Editing a nanobody against the protein component of ribonuclease P

The target was the protein component of bacterial ribonuclease P, the enzyme that trims the 5′ ends of precursor tRNAs. The binding site spanned several strands, the end of a helix and the neighbouring loops, and mixed nonpolar side chains with polar and basic ones.

Target sequence: MVASAPLLKRRFSFRRHERLRRRKDYELAFRHGSRRHTQNFTIILRPNGLKFSRLGVTVGKKVGNAVKRNRVKRCLREFFRLHKHKLPPSHDLVIVAKKDAATLAYNDVREELAAVLVRNNCI

Starting nanobody sequence: QVQLVESGGGLVQAGGSLRLSCTASGRTSSIFRYAWFRQAPGKEREFLATVDVKSGSTYYMDSVKGRFTISRDKGKNTVYLQMDSLKPEDTAVYYCTADASSGSFYDYWGQGTQVTVSS

Predicted complex (target, then binder):
């Protein structure tokens, strides 16, 4: 019924090991991942062989200045933190922001990503 | 648009083998990857293996690599999961899934087939 404090933290955290950091892992996702395009993102999903999923974000200079880019990164990380248990398990998720991504409020980001990442079939 | 139906589950003793089948129907030409997942009582769904439709490339989680084999019969729109050296911890409902070129990732799921491994 009710999640305890440690379980709730784990369910909604975004820990260092859940970050996709190595260039090799990004390249594997780009080369071999399944991909979808939304209006403001390219979304890539690749099996990773781990017992947890990881998030990589790519937010280039075309999105805007450092403040705008960091805001987009924060929104993407917040989405992963809050929804990772609803995403396919054991996958690397790479999200590439398109030029207008910084115009979105968080709820717009969540809706756009959830449309391709979150399903209710087996939950 | 796409329907997936699993079969081949059942009761087997530890060390035994089962072969699961998953038959796809409907708009199957859009499917580019099939996958198997499983879910044991009280546990979260576990990804197991994939096979790409065009390349035939496969990928396996370490927990099943060497024991499970995913394969396809192109002519019958059927995906198989051959499960060897079964253990009691393999007891679960096994789901066939498909990832199509559009829509959500892993948009199509079968109803599942029960596998029970007795000790």
């Amino acid at each position: 019924m009710v999640a305890s404090a440690p379980l709730l933290k784990r369910r909604f955290s975004f820990r260092r090991h859940e970050r996709l950091r190595r260039r090799k892992d990004y390249e594997l996702a780009f080369r071999h991942g399944s991909r979808r395009h939304t209006q403001n993102f390219t979304i890539i999903l690749r099996p990773n062989g781990l017992k947890f999923s990881r998030l990589g974000v790519t937010v280039g200079k075309k999105v805007g200045n450092a403040v705008k880019r960091n805001r987009v990164k924060r929104c993407l990380r917040e989405f992963f933190r809050l929804h990772k248990h609803k995403l396919p398990p054991s996958h690397d998720l790479v999200i590439v922001a398109k030029k207008d991504a910084a115009t979105l409020a968080y709820n717009d980001v969540r809706e756009e990503l959830a449309a391709v990442l979150v399903r209710n079939n087996c939950i | 648009q796409v329907q997936l139906v699993e079969s081949g589950g059942g009761l087997v003793q530890a060390g035994g083998s089962l072969r699961l089948s998953c038959t796809a129907s409907g708009r199957t030409s859009s499917i580019f990857r099939y996958a198997w997942f499983r879910q044991a009582p009280g546990k979260e769904r576990e990804f197991l293996a994939t096979v790409d439709v065009k390349s035939g490339s496969t990928y396996y989680m370490d927990s099943v690599k060497g024991r499970f084999t995913i394969s396809r019969d192109k002519g019958k729109n059927t995906v198989y999961l051959q499960m060897d050296s079964l253990k009691p911890e393999d007891t679960a409902v096994y789901y066939c899934t498909a990832d199509a070129s559009s829509g959500s990732f892993y948009d199509y799921w079968g109803q599942g087939t029960q596998v029970t491994v007795s000790s």

Residues are numbered sequentially along each chain, not by an antibody scheme. All structures and changes in binding described here were predicted by a computational model, and none was observed in an experiment.

At the start, the nanobody's CDR3 loop lay against the target's Ser34 to Arg36 strand and the helix end around Val116. CDR1 reached the same strand, while CDR2 and framework residues covered the region around target Pro47 and Pro89. Each mutant was made from the current lead, the best design up to that point, and compared with it.

The first mutant combined p.Asp99Leu and p.Ser104Thr in CDR3, and its predicted affinity was far lower. Asp99 had made a salt bridge with target Arg36 and a hydrogen bond to Ser34, while binder Ser104 had hydrogen-bonded to target Arg36 and Ala115 and rested on Val116. The mutant could not be placed reliably, so its contacts were unknown. Leucine cannot replace a carboxylate's polar bonds, a plausible cause, though the branched threonine may have contributed.

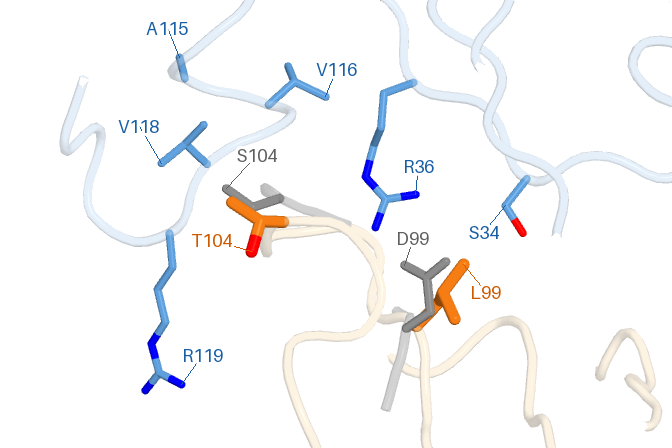
The edits p.Asp99Leu and p.Ser104Thr, with old side chains in gray, new ones in orange and target residues, including Ser34, Arg36 and Val116, in blue. Throughout, dashed lines are the polar contacts of just the one model drawn; the text goes by what most predictions agree on, which may be fewer bonds.

Pairing p.Phe32Gln in CDR1 with p.Ala100Asp in CDR3 left predicted affinity essentially unchanged, and the edits were not kept. Phe32 had packed against target Ser34, whereas Gln32 only grazed Ser34 and Arg36. Binder Asp100 retained alanine's backbone hydrogen bond to target Arg36 but formed no salt bridge. Neither original side chain appeared essential.

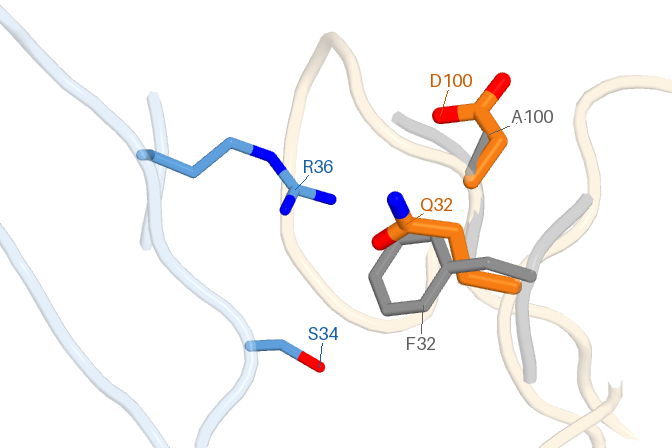
The edits p.Phe32Gln and p.Ala100Asp beside target Ser34 and Arg36.

With p.Phe32Trp and p.Asp99Asn, the result was a predicted loss. Binder Phe32 and Asp99 had both touched target Ser34, and no dependable structure showed what replaced those contacts. Asparagine resembles aspartate in shape but lacks the charge for a salt bridge with target Arg36. That may explain the loss, although the bulkier tryptophan could not be excluded.

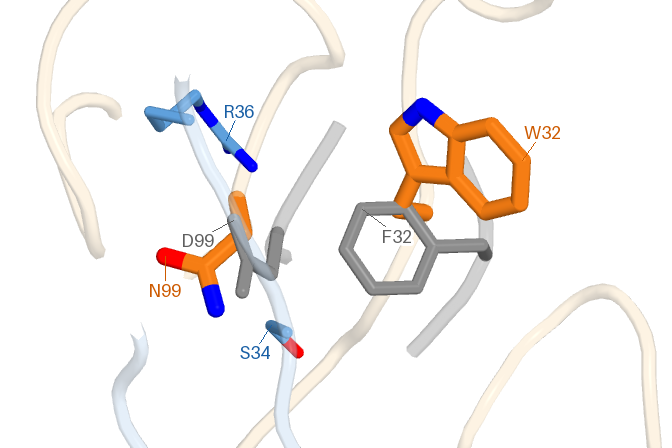
Target Ser34 and Arg36 with the edits p.Phe32Trp and p.Asp99Asn.

The edits p.Tyr59Met in CDR2 and p.Phe105Lys in CDR3 brought a large predicted loss. Tyr59 had lain against target Pro47 and Gly49 and hydrogen-bonded to the backbone of Asn48 and Gly49. Binder Phe105 had occupied a pocket between the target's Ser34 to Arg36 strand and its Ile43, Leu45, Val116 and Leu117. The new binding mode was uncertain, but burying a charged lysine among such nonpolar residues would probably be costly, whatever the methionine did.

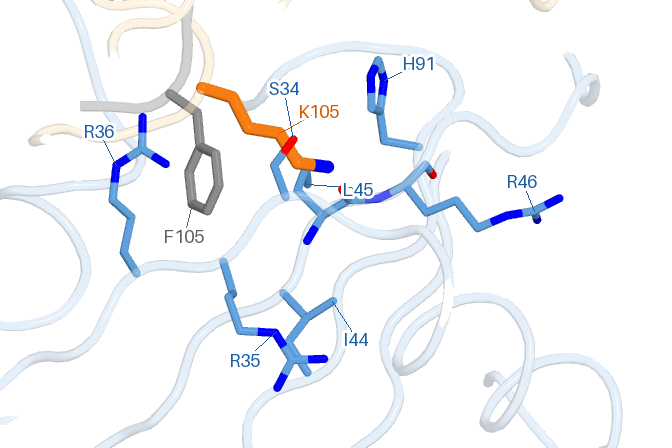
The edit p.Phe105Lys, laid onto the earlier design's pose, near target Ser34, Arg36, Leu45 and His91.

Made alone, p.Phe105Leu also lowered predicted affinity sharply. The phenylalanine had both packed into the pocket and formed a backbone-to-backbone hydrogen bond with target Val116, and with leucine no trustworthy complex emerged. Hydrophobicity thus seemed insufficient, suggesting that the pocket needed the size and flat shape of the ring.

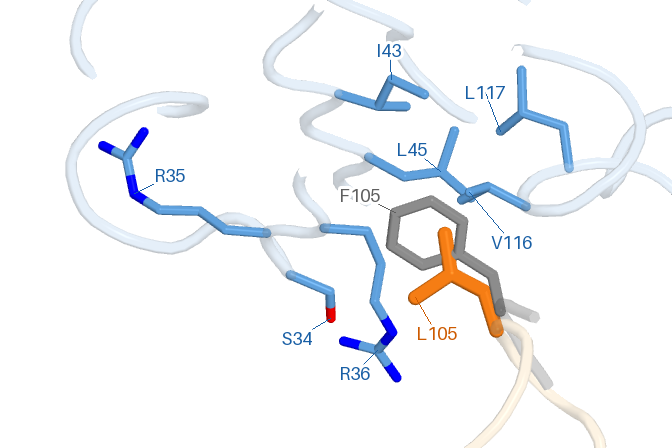
The edit p.Phe105Leu among target Arg36, Ile43, Leu45, Val116 and Leu117.

A mutant carrying p.Asp99Leu and p.Phe105Tyr had far lower predicted affinity. It gave up the charge that had paired with target Arg36 and added a hydroxyl to the ring that had sat in the largely nonpolar pocket. Either change could have been harmful, and without a reliable structure their effects could not be separated.

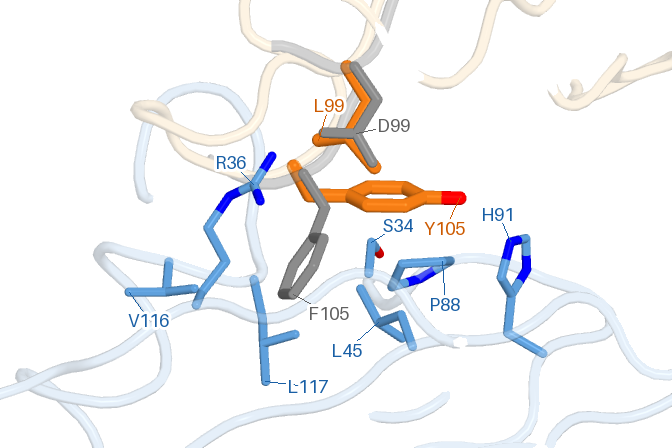
The edits p.Asp99Leu and p.Phe105Tyr with target Ser34, Arg36, Leu45 and Val116.

Next came p.Ser104Asp and p.Tyr106Phe in CDR3, with a large predicted loss. Ser104 had hydrogen-bonded to the backbone of target Ala115, and binder Tyr106 had packed against target Pro88 and His91 while hydrogen-bonding to the histidine. The mutant's position on the target remained unresolved. Each edit removed a hydroxyl, and aspartate also brought a charge near the helix end, so several explanations were possible.

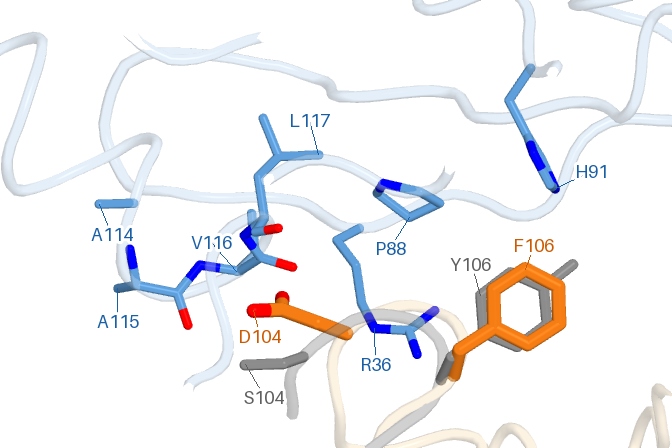
The edits p.Ser104Asp and p.Tyr106Phe, laid onto the earlier design's pose, near target Pro88, His91, Ala115 and Val116.

Combining p.Tyr59Phe in CDR2 with p.Gly103Ile in CDR3 raised predicted affinity, and this mutant replaced the starting design as the current lead. Phe59 lost tyrosine's hydrogen bonds but packed along target Pro47, Asn48 and Gly49. Binder Ile103 only brushed the target and lacked glycine's backbone bond to target Arg36, and binder Ser104 lost its bond to target Ala115. The ring's packing looked the likelier source of the gain, though this mutant did not isolate it.

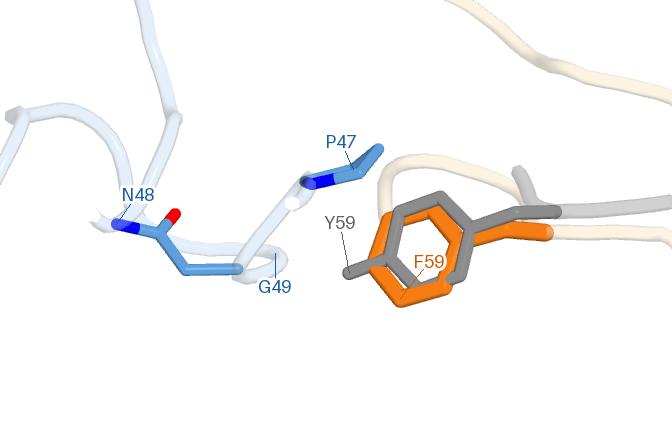
The edit p.Tyr59Phe beside target Pro47, Asn48 and Gly49.

The edits p.Thr50Leu in CDR2 and p.Asp107Gln in CDR3 gave a predicted gain, and both were carried forward. Thr50 had scarcely reached target Pro47, whereas the longer, nonpolar leucine packed against its ring. Binder Asp107 had lightly touched target Arg119, and glutamine made no lasting contact. Elsewhere, binder Ile103 gained a backbone bond to target Arg36. Better cover of the proline was a reasonable explanation, but the credit belonged to the pair.

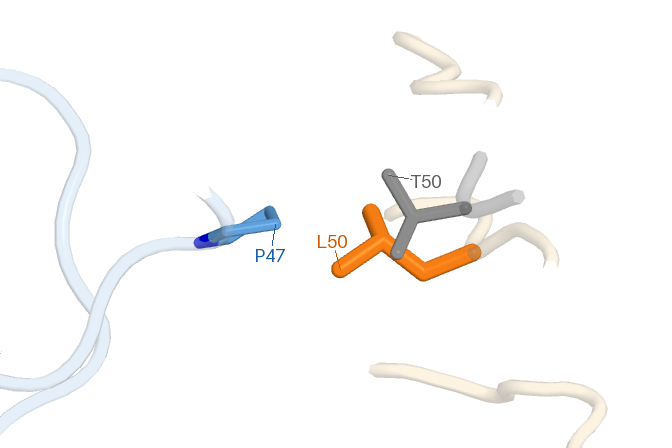
Target Pro47 with the edit p.Thr50Leu.

After p.Arg33Asn in CDR1 and p.Ser104Ile in CDR3, predicted affinity was higher, making this mutant the current lead. Arg33 had hydrogen-bonded to the target at the start but by now only skimmed it, whereas the shorter Asn33 bonded to target Ser34. Binder Ile104 kept the backbone bond to target Arg36 and extended its packing from Val116 to Arg119. A better-placed polar group and a larger nonpolar surface may both have helped.

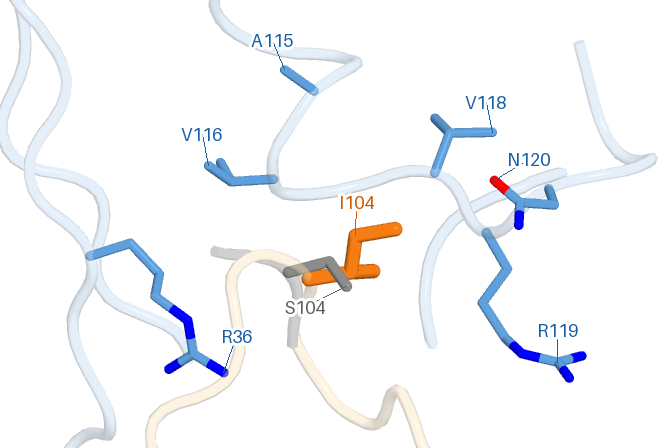
The edit p.Ser104Ile with target Arg36, Val116, Val118 and Arg119.

The single edit p.Tyr106Met caused a large predicted loss. In the current lead, Tyr106 lay against target Leu45, Pro88 and His91 and hydrogen-bonded to the histidine, while the mutant had no convincing placement. Flexible methionine offers neither a ring nor a hydroxyl, and the site probably depended on one or both.

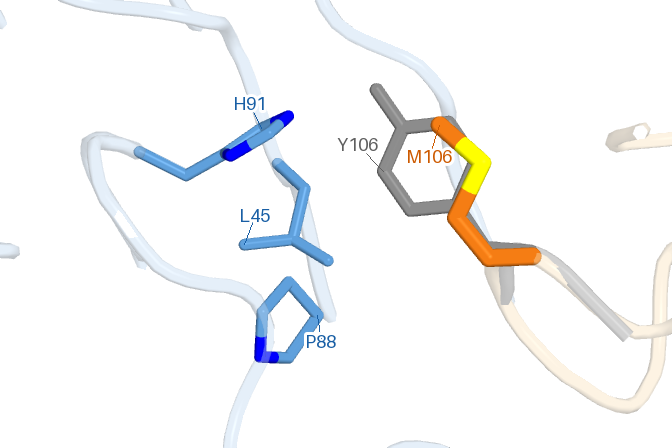
The edit p.Tyr106Met near target Leu45, Pro88 and His91.

When p.Ile104Gly was joined with p.Phe105Ile, predicted affinity fell steeply. Glycine removed the side chain that had rested on target Val116 and Arg119, and isoleucine replaced the ring in the pocket with a smaller, branched group. The new contacts could not be established, but the result agreed with the earlier loss for leucine at binder position 105.

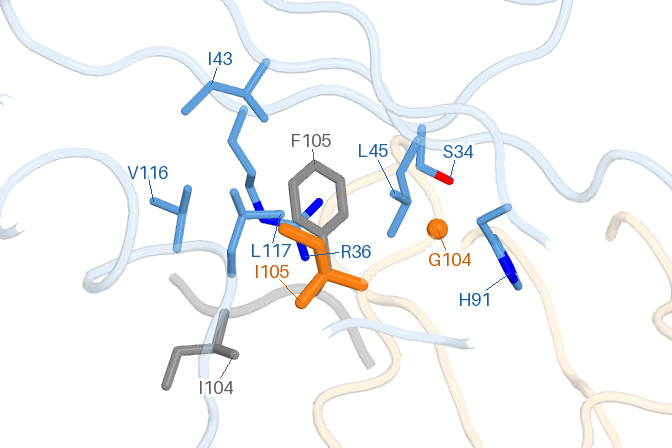
The edits p.Ile104Gly and p.Phe105Ile, laid onto the earlier design's pose, with target Arg36, Ile43, Leu45 and Val116.

The edits p.Phe59Tyr and p.Ile104Ser restored two starting residues, and predicted affinity was far lower. Tyr59 packed only against target Pro47, without its original hydrogen bonds, and binder Ser104 no longer packed against target Arg119. Binder Met61 also lost its packing with target Ser90, and binder Asp99 and Ile103 lost hydrogen bonds to target Ser34 and Arg36, respectively. The wider interface seemed to loosen, which supported keeping Phe59 and Ile104 without showing which mattered more.

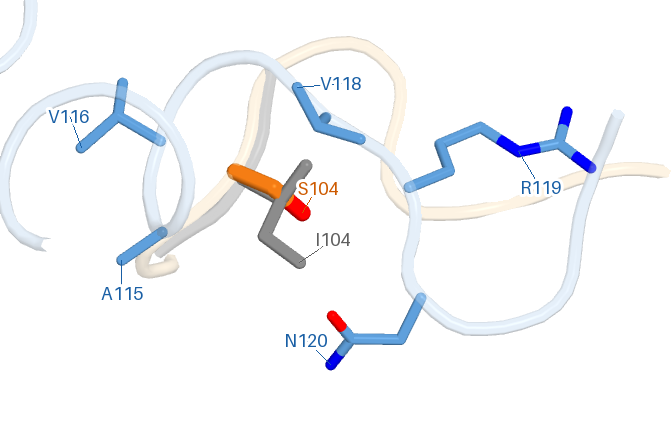
The edit p.Ile104Ser beside target Ala115, Val116, Val118 and Arg119.

For p.Ser102Gly with p.Tyr106Trp, both in CDR3, the predicted loss was large. Ser102 had bonded to target Arg36 through its backbone, and binder Tyr106 had fitted against target Leu45, Pro88 and His91. The modelled complex was too uncertain to read. Tryptophan may have been too bulky, or glycine may have made the loop too flexible.

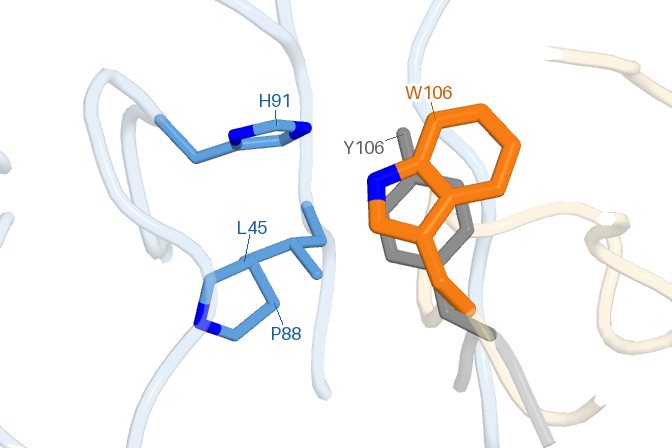
The edit p.Tyr106Trp, laid onto the earlier design's pose, near target Leu45, Pro88 and His91.

On its own, p.Phe105Trp gave much lower predicted affinity. Tryptophan retained phenylalanine's contacts and even added a hydrogen bond to target Ser34, so its own contacts did not explain the loss. However, binder Asn33 and Asp99 lost their bonds to that serine, and binder Leu50 lost its packing with target Pro47. The larger ring apparently fitted at the expense of other parts of the interface.

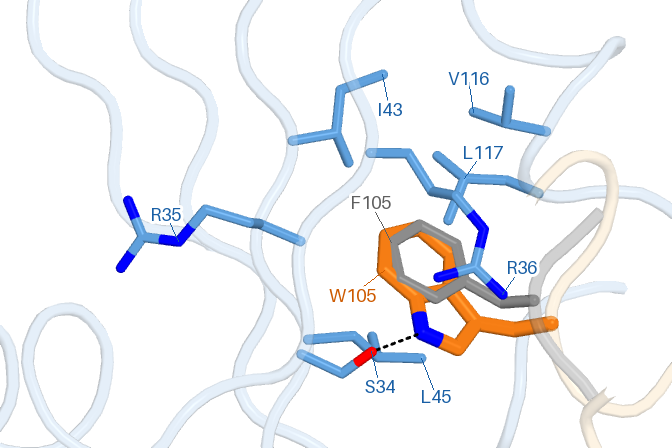
The edit p.Phe105Trp among target Ser34, Arg36, Ile43, Leu45 and Val116.

The edit p.Ile103Gly restored a starting residue and produced a predicted gain, so it was kept. Either residue made the backbone bond to target Arg36. With glycine, binder Tyr106 gained a backbone bond to target Arg119, while binder Phe47 lost its packing with target Ser90. Glycine may have let the loop settle more comfortably. The result also suggested that p.Tyr59Phe had driven the earlier paired gain, although the surrounding sequence had since changed.

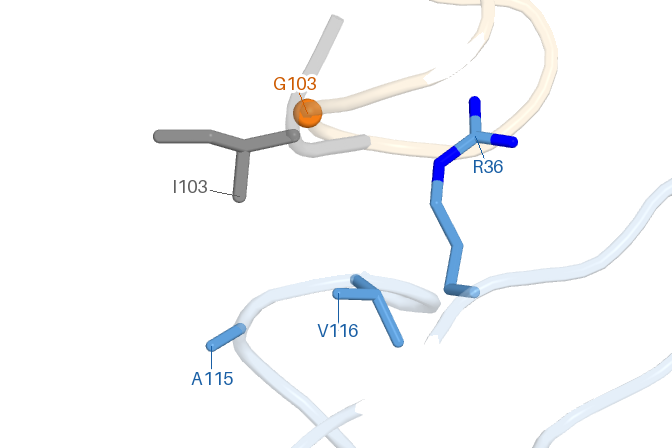
The edit p.Ile103Gly with target Arg36, Ala115 and Val116.

That mutant was the best design overall. It carried p.Arg33Asn, p.Thr50Leu, p.Tyr59Phe, p.Ser104Ile and p.Asp107Gln, its interface was modelled with confidence, and its predicted affinity was far higher than that of the starting nanobody.

Final nanobody sequence: QVQLVESGGGLVQAGGSLRLSCTASGRTSSIFNYAWFRQAPGKEREFLALVDVKSGSTFYMDSVKGRFTISRDKGKNTVYLQMDSLKPEDTAVYYCTADASSGIFYQYWGQGTQVTVSS

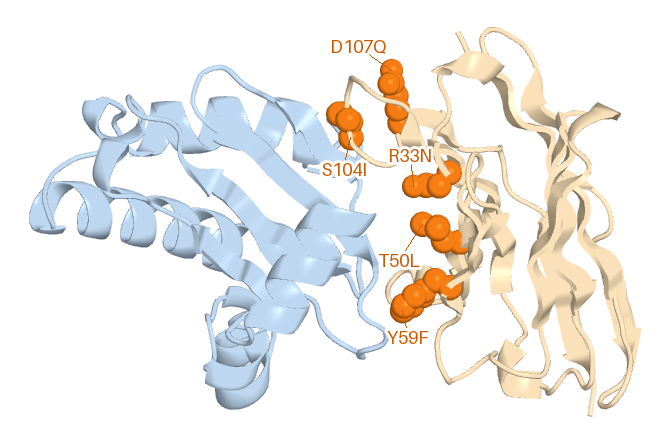
The whole final complex, with the target in pale blue, the binder in pale orange and the side chains that differ from the start as orange spheres.

The predictions favored a binder anchored by CDR3. Phe105 suited the pocket lined by target Ile43, Leu45, Val116 and Leu117, and binder Tyr106 supplied a ring and hydroxyl beside target Pro88 and His91. Glycine was preferred to isoleucine at binder position 103, where the backbone made the contact.

On evidence from paired edits only, the predictions also favored an acidic Asp99 facing target Arg36, a small polar Asn33 at target Ser34 and a nonpolar Ile104 against target Val116, Val118 and Arg119. In CDR2, they favored nonpolar Leu50 and Phe59 over target Pro47. Binder Gln107 ended with only a backbone bond to target Arg119, so its side chain's value remained unclear.

The changes to avoid, according to the predictions, were smaller, larger or more polar substitutes for binder Phe105, replacement of Tyr106 and, less certainly, loss of the charge at position 99 or of the nonpolar bulk at position 104.